Target, a cyanobacterial protein containing a putative restriction endonuclease domain: MPPIQSPSHLSLQDFLNYPEIQPAREYIAGKLYQKPRLKGKQERVLNRLLDQINQTGKRQKTAVAFTDLRCTFENYSIVPDISVFNWNNLPVDEKGNLVRNRALIPNWIIEFASPEDNSTRIMNNILLCLKRGSQMGWLVDVHEQKVMTFPKEEQPDLKENDDSLPIPAGLRTLSLSVSDVFHHNSLSRRE

Starting minibinder, 63 residues: MSRRSRRWYRKILQQLHQLIKRLLAARGSDEDDAEAEAEDIDEILAWALSMYRAILDRLINRR

The predicted pose of the binder on its target:
């Protein structure tokens, strides 16, 4: 996806002062990008995955996942489709609210590929997060039914079919295959 | 490896090829269309090259 036309020398602070819109805009080192809108099956896969992560994270009291949460750090401001945080690492104030204007970097970033654009900018977002402390990234391609995985300090991998997906340690009782991510009728199998 | 998986790997290689070209151009330039800050470009480039090689190896040599 090409960047949105913007004034020369647009600063991060100036960008953060603009009203939020949907689909979200992202700021990458002076450039603006508009995220594609997720549609139909992508939204269903996203919502199911979000629920599965939060069910495990709440049960274990180890993690919480958000959709459309703005993550700002250094000269970047991105809005991952799903961002997962370790429970102990959430930057919260005394009232339990997320602290604004602090670096916010998810432990696990999950992005969905867009059929309308190539995935290079999304890969950049994942890599920037990994450089800044994220432990895992997923690039989910609902159209191809594939997942590219980006474990920190390991070779990235291309997962398909019934391959097991790497899950961060804080959610170790969550076990997912690629098939589990894309097939919503698994509960009707084998009785 | 299925034909569908092979096509997907080739699609990713093409995307990585374009990313690598843009990073190389930004690395020695004052251009405003960089994919990241200057200090991040070298690390992203190294990662992208490593991934390109790994995927290409899968296409040629299987896993």
């Amino acid at each position: 996806m090409p960047p949105i036309q913007s004034p020369s020398h647009l600063s991060l602070q100036d960008f953060l002062n603009y009203p939020e819109i949907q689909p979200a805009r992202e700021y990458i080192a002076g450039k603006l990008y508009q995220k594609p809108r997720l549609k139909g099956k992508q939204e269903r896969v996203l919502n199911r995955l979000l629920d599965q992560i939060n069910q495990t994270g709440k049960r274990q009291k180890t993690a919480v996942a958000f959709t459309d949460l703005r993550c700002t750090f250094e000269n970047y401001s991105i809005v991952p489709d799903i961002s997962v945080f370790n429970w102990n690492n959430l930057p919260v104030d005394e009232k339990g609210n997320l602290v604004r204007n602090r670096a916010l970097i998810p432990n696990w970033i999950i992005e969905f590929a867009s059929p309308e654009d190539n995935s290079t900018r999304i890969m950049n977002n994942i890599l920037l997060c990994l450089k800044r402390g994220s432990q895992m990234g997923w690039l989910v391609d609902v159209h191809e039914q594939k997942v590219m995985t980006f474990p920190k300090e390991e070779q990235p991998d291309l997962k398909e079919n019934d391959d097991s997906l790497p899950i961060p340690a804080g959610l170790r009782t969550l076990s997912l295959s690629v098939s589990d991510v894309f097939h919503h009728n698994s509960l009707s199998r084998r009785e | 490896m299925s034909r569908r998986s092979r096509r997907w790997y080739r699609k990713i290689l093409q995307q990585l090829h374009q990313l690598i070209k843009r990073l190389l151009a930004a690395r020695g330039s004052d251009e405003d269309d960089a994919e990241a800050e200057a200090e991040d470009i070298d690390e992203i480039l190294a990662w992208a090259l490593s991934m390109y090689r790994a995927i290409l190896d899968r296409l040629i040599n299987r896993r």

The target site has a hydrophobic middle, including M123, L127, L128, M148 and L158, bordered by acidic E144, D157 and E160 and basic K131 and R132. The binder covers it with two helices and their connecting loop. All structures and binding outcomes here are computer predictions, not measurements.

Mutations are always in the binder. Each mutant is built on and compared with the reference, the best design so far, initially the starting sequence.

R4->E, in the first helix, decreases predicted affinity. R4 forms a salt bridge with target E144 and a hydrogen bond to the backbone of target H143. Glutamate keeps neither, plausibly because it faces another acid, and binder Y9 also loses its hydrogen bond to target E160.

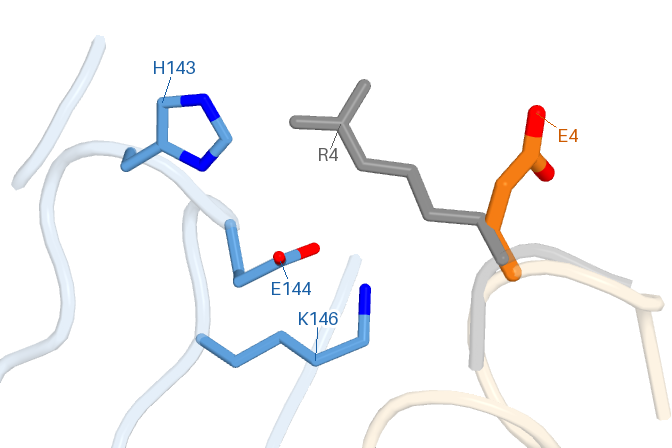
R4->E, with the old side chain gray, the new one orange, and target H143, E144 and K146 blue. In every panel, a dashed line is a polar contact in that particular model; a bond that most other predictions lack is treated as absent in the text.

Combining R4->E, Y9->F, Q15->D and R58->K decreases predicted affinity sharply. The model cannot place this mutant reliably. Besides reversing the charge at position 4, it removes the hydroxyl of Y9, which bonds to target E160, and alters the partners of target N118 and D157. The blame cannot be divided among them.

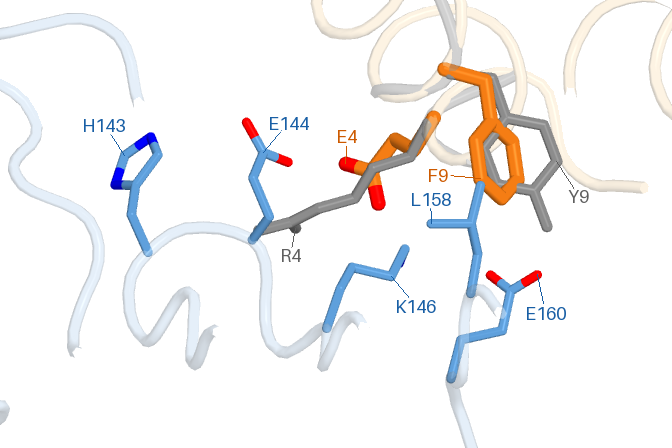
R4->E and Y9->F, overlaid on the earlier pose, with target H143, E144, K146, L158 and E160.

With S50->G, in the second helix, predicted affinity falls steeply. Serine only grazes target Q155, so its own contact explains little. Glycine may loosen the helix, which would fit the loss of contacts elsewhere, between binder E37 and target Y76 and between binder E39 and target K131.

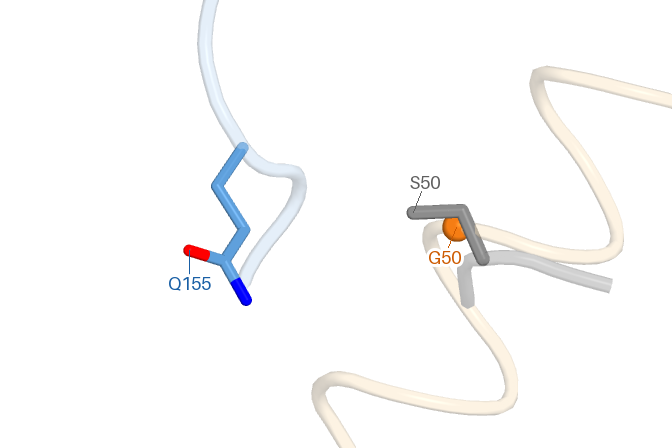
S50->G beside target Q155.

E35->T, I44->L, A54->F and R63->K together bring a large decrease in predicted affinity. In the reference, E35 hydrogen-bonds to target N124 and I44 rests against target L127 and L128, while A54 and R63 make little or no contact. Disturbed packing is possible, but there is no dependable structure to confirm it.

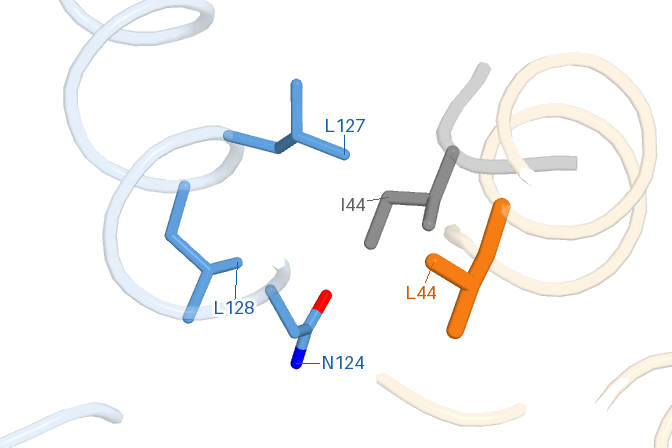
I44->L with target N124, L127 and L128.

Predicted affinity drops greatly for D40->F with A54->T, and the binding mode becomes uncertain. D40 forms salt bridges with target K131 and R132 and a hydrogen bond with target Y76. A phenyl ring can supply none of these, making it the likelier cause, although the threonine may contribute.

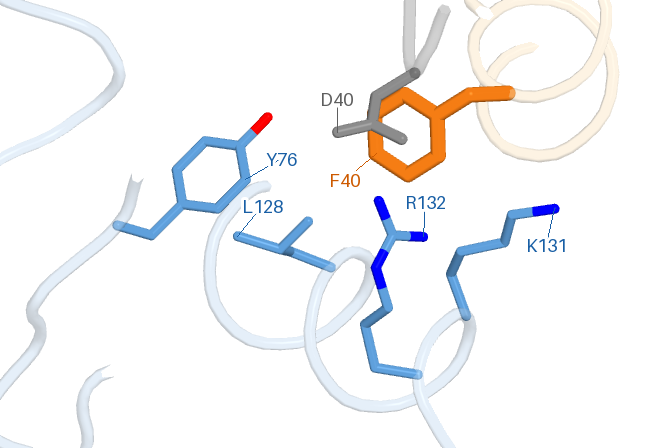
D40->F among target Y76, L128, K131 and R132.

S5->T decreases predicted affinity markedly. The serine, early in the first helix, hydrogen-bonds to target E160. Threonine retains a hydroxyl, yet the mutant finds no reliable placement. Its branched side chain may crowd the bond or strain the helix, but the contacts do not settle this.

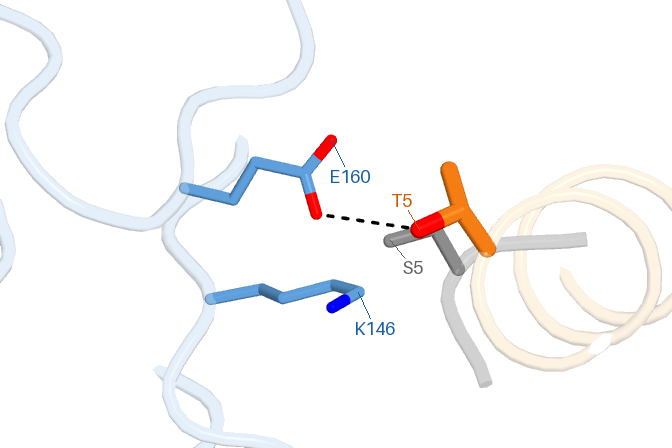
S5->T near target K146 and E160.

Combining D32->E, E35->P, I55->V and R62->K increases predicted affinity. E32 keeps a backbone hydrogen bond to target K31, V55 still lies against target L158, and K62 has no stable partner. P35 bonds to target N124 through its backbone, while binder Q15 and L19 gain packing against target T120 and N124, respectively. Proline may steady the loop, though its effect is not isolated. All four mutations enter the reference.

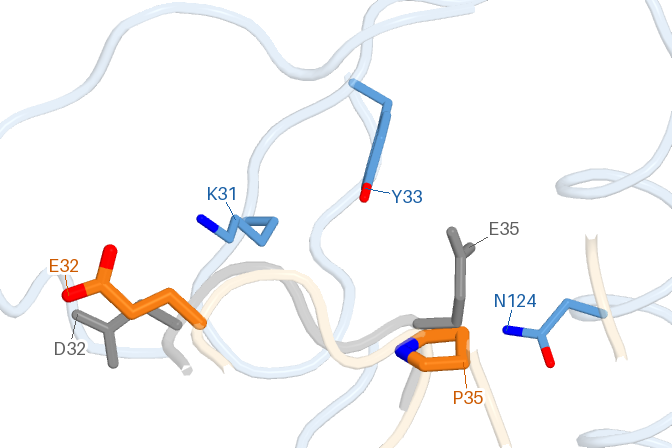
E35->P and D32->E with target K31, Y33 and N124.

For R4->Q with I44->T, predicted affinity is much lower, and no trustworthy complex emerges. Glutamine lacks the charge for a salt bridge to target E144, and threonine offers a smaller, more polar surface to target L127 and L128. Either change could account for the result.

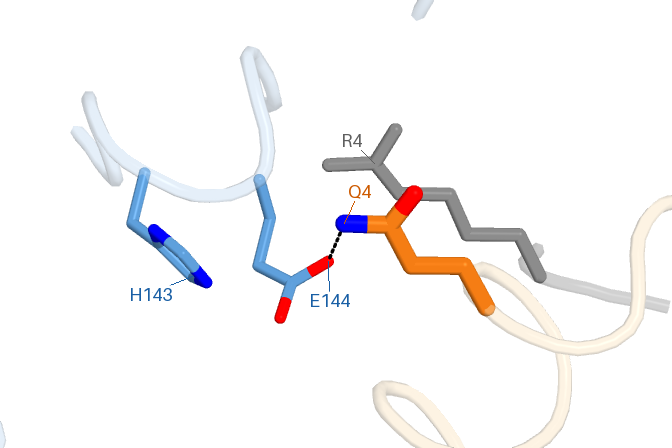
R4->Q beside target H143 and E144.

P35->R produces a steep decrease in predicted affinity. The proline's backbone bond to target N124 gives way to an interface the model cannot resolve. Arginine has a backbone carbonyl too, so the cause may be a more flexible loop or the added bulk and positive charge.

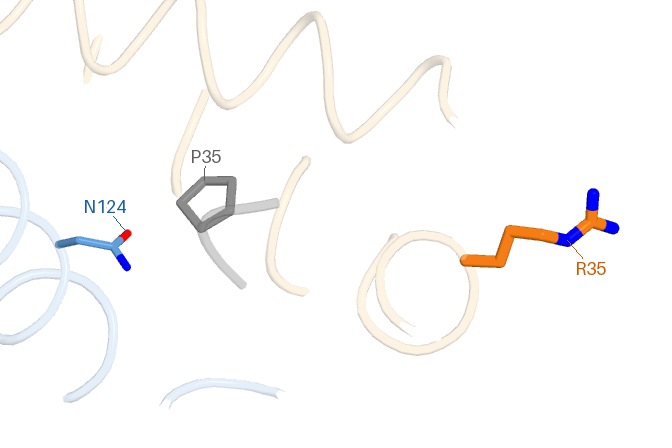
P35->R, overlaid on the earlier pose, with target N124.

K11->R, in the first helix, lowers predicted affinity substantially. The salt bridge moves from target D141 to target E144, and binder L19, A36 and D40 each lose a packing contact. New hydrogen bonds from binder W8 and Q15 apparently do not compensate. Preserving a charge need not preserve its partner.

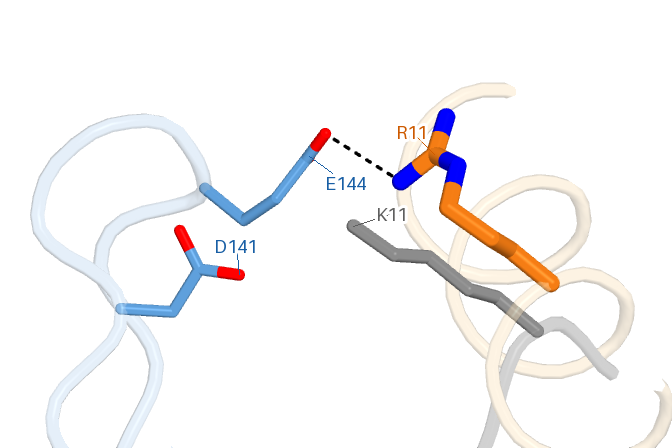
K11->R with target D141 and E144.

With Q15->D, predicted affinity increases. Glutamine lies against target N118, S119 and T120. Aspartate keeps the first two contacts, reaches target M123, and hydrogen-bonds to the backbone of target S119, while its own backbone bonds to target T120. The shorter side chain seems suited to this junction of loop and helix. D15 joins the reference. It appeared earlier in a losing set of four, which shows how a combination can hide a useful mutation.

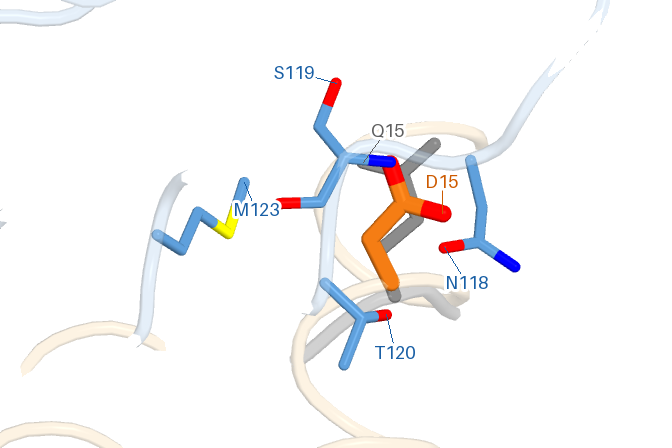
Q15->D among target N118, S119, T120 and M123.

R7->M, D15->P, L19->M and E32->L decrease predicted affinity greatly, leaving the binder's position unclear. Methionine cannot reproduce the salt bridge from R7 to target E144. Proline removes the carboxylate beside target S119 and probably distorts the first helix, where it cannot donate a backbone hydrogen bond. The individual effects remain unknown.

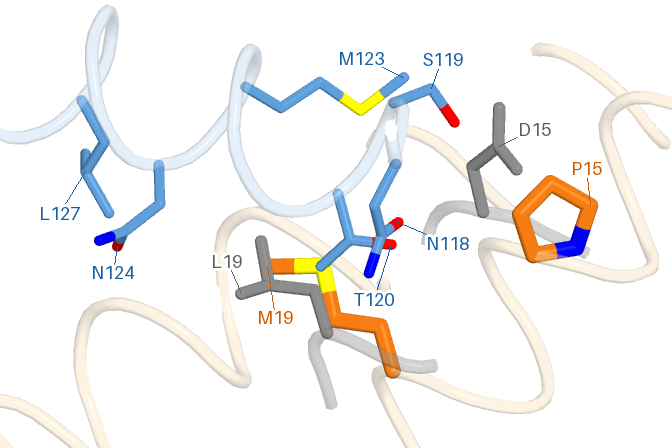
D15->P and L19->M with target N118, S119, T120, M123, N124 and L127.

A large decrease in predicted affinity follows L19->Q, R22->I, A34->Q and W47->I. Q19 trades packing against target N124 for a hydrogen bond, while positions 22 and 34 lose their bonds to target Y33 and K31. W47 spans target L127 and L130, whereas isoleucine reaches only the former. Reduced hydrophobic coverage and lost polar links may both matter.

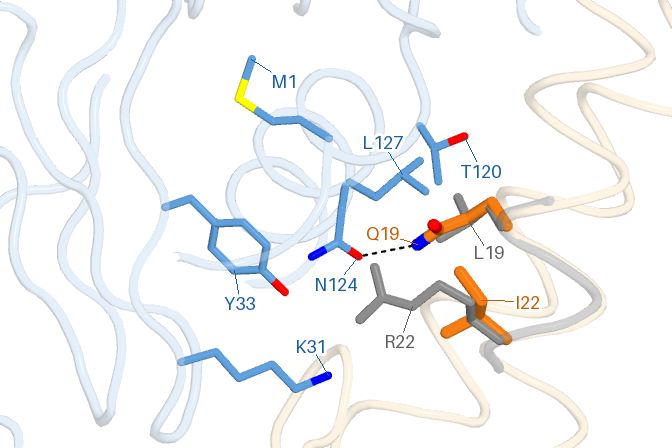
L19->Q and R22->I with target K31, Y33, T120, N124 and L127.

For I44->M with A54->S, predicted affinity rises. Methionine covers target L127 and L128 as isoleucine does, and serine brushes target P156 as well as Q155. On the other helix, binder W8 gains packing against target M148, and binder L19 against target M123. Flexible methionine may let the helices settle better, but the two mutations are not tested separately. Both pass into the reference.

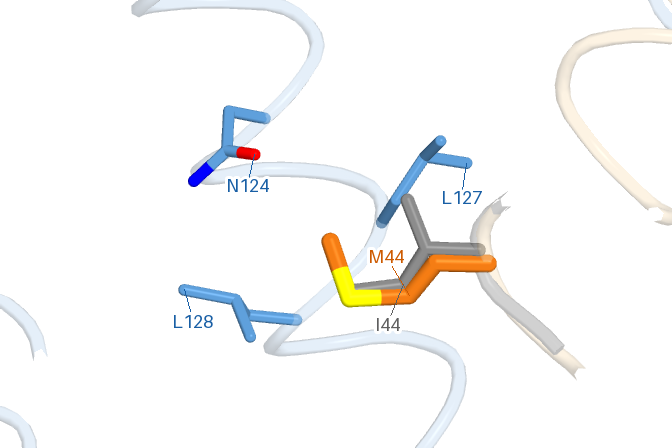
I44->M with target N124, L127 and L128.

I12->E, L16->H, E32->R and R58->D cut predicted affinity sharply, and the model gives no dependable arrangement. I12 and L16 both meet target M123, and I12 also meets target M148, so polar replacements would probably be costly to bury. R58->D also turns the salt-bridge partner of target D157 into a like charge.

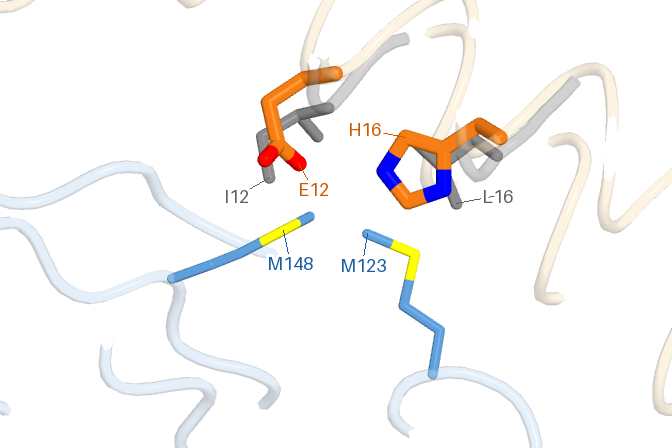
I12->E and L16->H, overlaid on the earlier pose, with target M123 and M148.

Pairing R4->E with R58->K strongly decreases predicted affinity. The binder adopts a different pose, and neither new residue holds a target contact, so their salt bridges to target E144 and D157 are gone. R4->E alone costs less, hinting that lysine is a poor substitute at position 58, although that comparison involves an earlier reference.

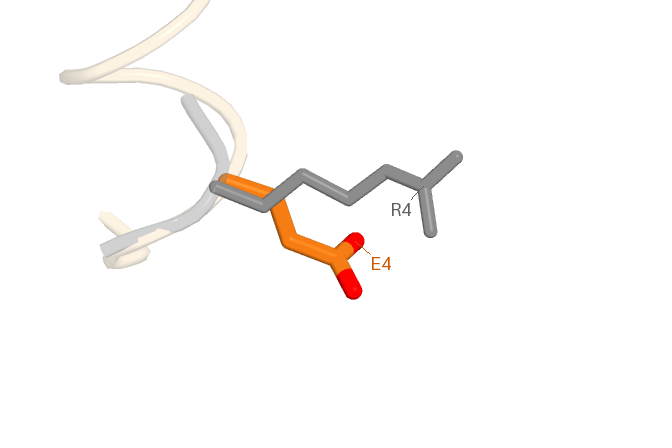
R4->E, with the old binder overlaid on the new pose and no target residue near enough to draw.

With R4->Y, L16->V, P35->D and E39->Q, predicted affinity decreases greatly. Y4 only skims target E144, D35 loses the bond to target N124, and Q39 gives up the salt bridge to target R132 while shedding a like-charge approach to target E74. V16 still touches target M123, but binder W8, L19 and A36 lose packing. These losses seem to outweigh new hydrogen bonds elsewhere.

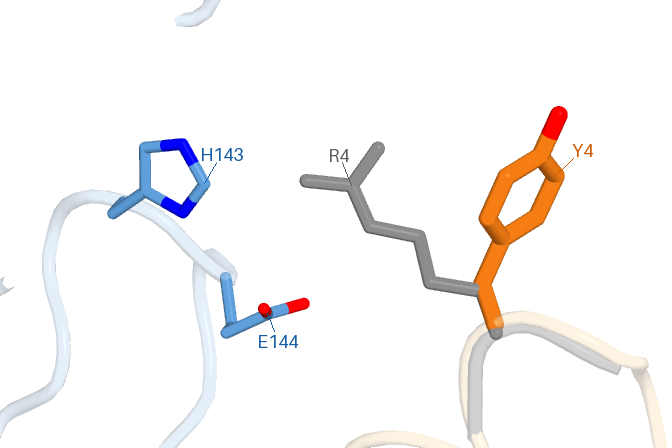
R4->Y beside target H143 and E144.

The best design carries Q15->D, D32->E, E35->P, I44->M, A54->S, I55->V and R62->K, and its predicted affinity is far above that of the start.

Final sequence: MSRRSRRWYRKILQDLHQLIKRLLAARGSDEEDAPAEAEDIDEMLAWALSMYRSVLDRLINKR

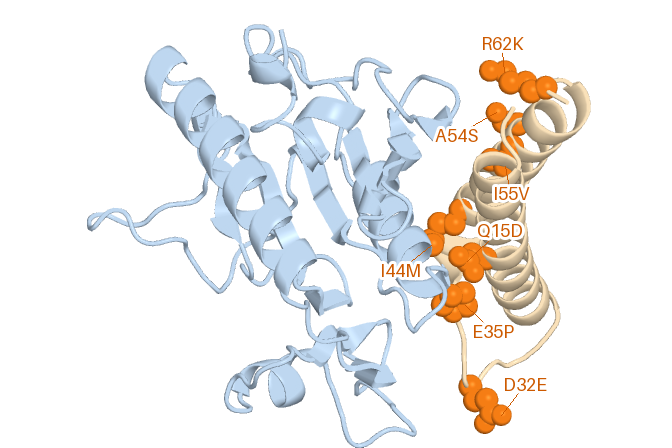
The final complex, with the target pale blue, the binder pale orange, and side chains that differ from the start as orange spheres.

The predictions favor a binder that covers the target's hydrophobic middle from both helices. Binder W8, I12, L16 and L19 supply aromatic and aliphatic surface around target M123 and M148, while binder M44, W47 and M51 gather around target L127. At the rim, they favor complementary charges: arginine at binder positions 4 and 58 for target E144 and D157, lysine at 11 for target D141, and aspartate at 40 for target K131 and R132.

Single mutations give the clearest support for binder R4, S5, K11, D15, P35 and S50, while the other preferences rest on contacts and combined changes. The model prefers short hydrogen-bonding side chains at 5 and 15 and proline in the loop at 35. It disfavors an acid at 4, glycine at 50 and, less certainly, proline within the first helix or polar residues in the hydrophobic patch. Even the conservative swaps S5->T and K11->R are predicted to be costly.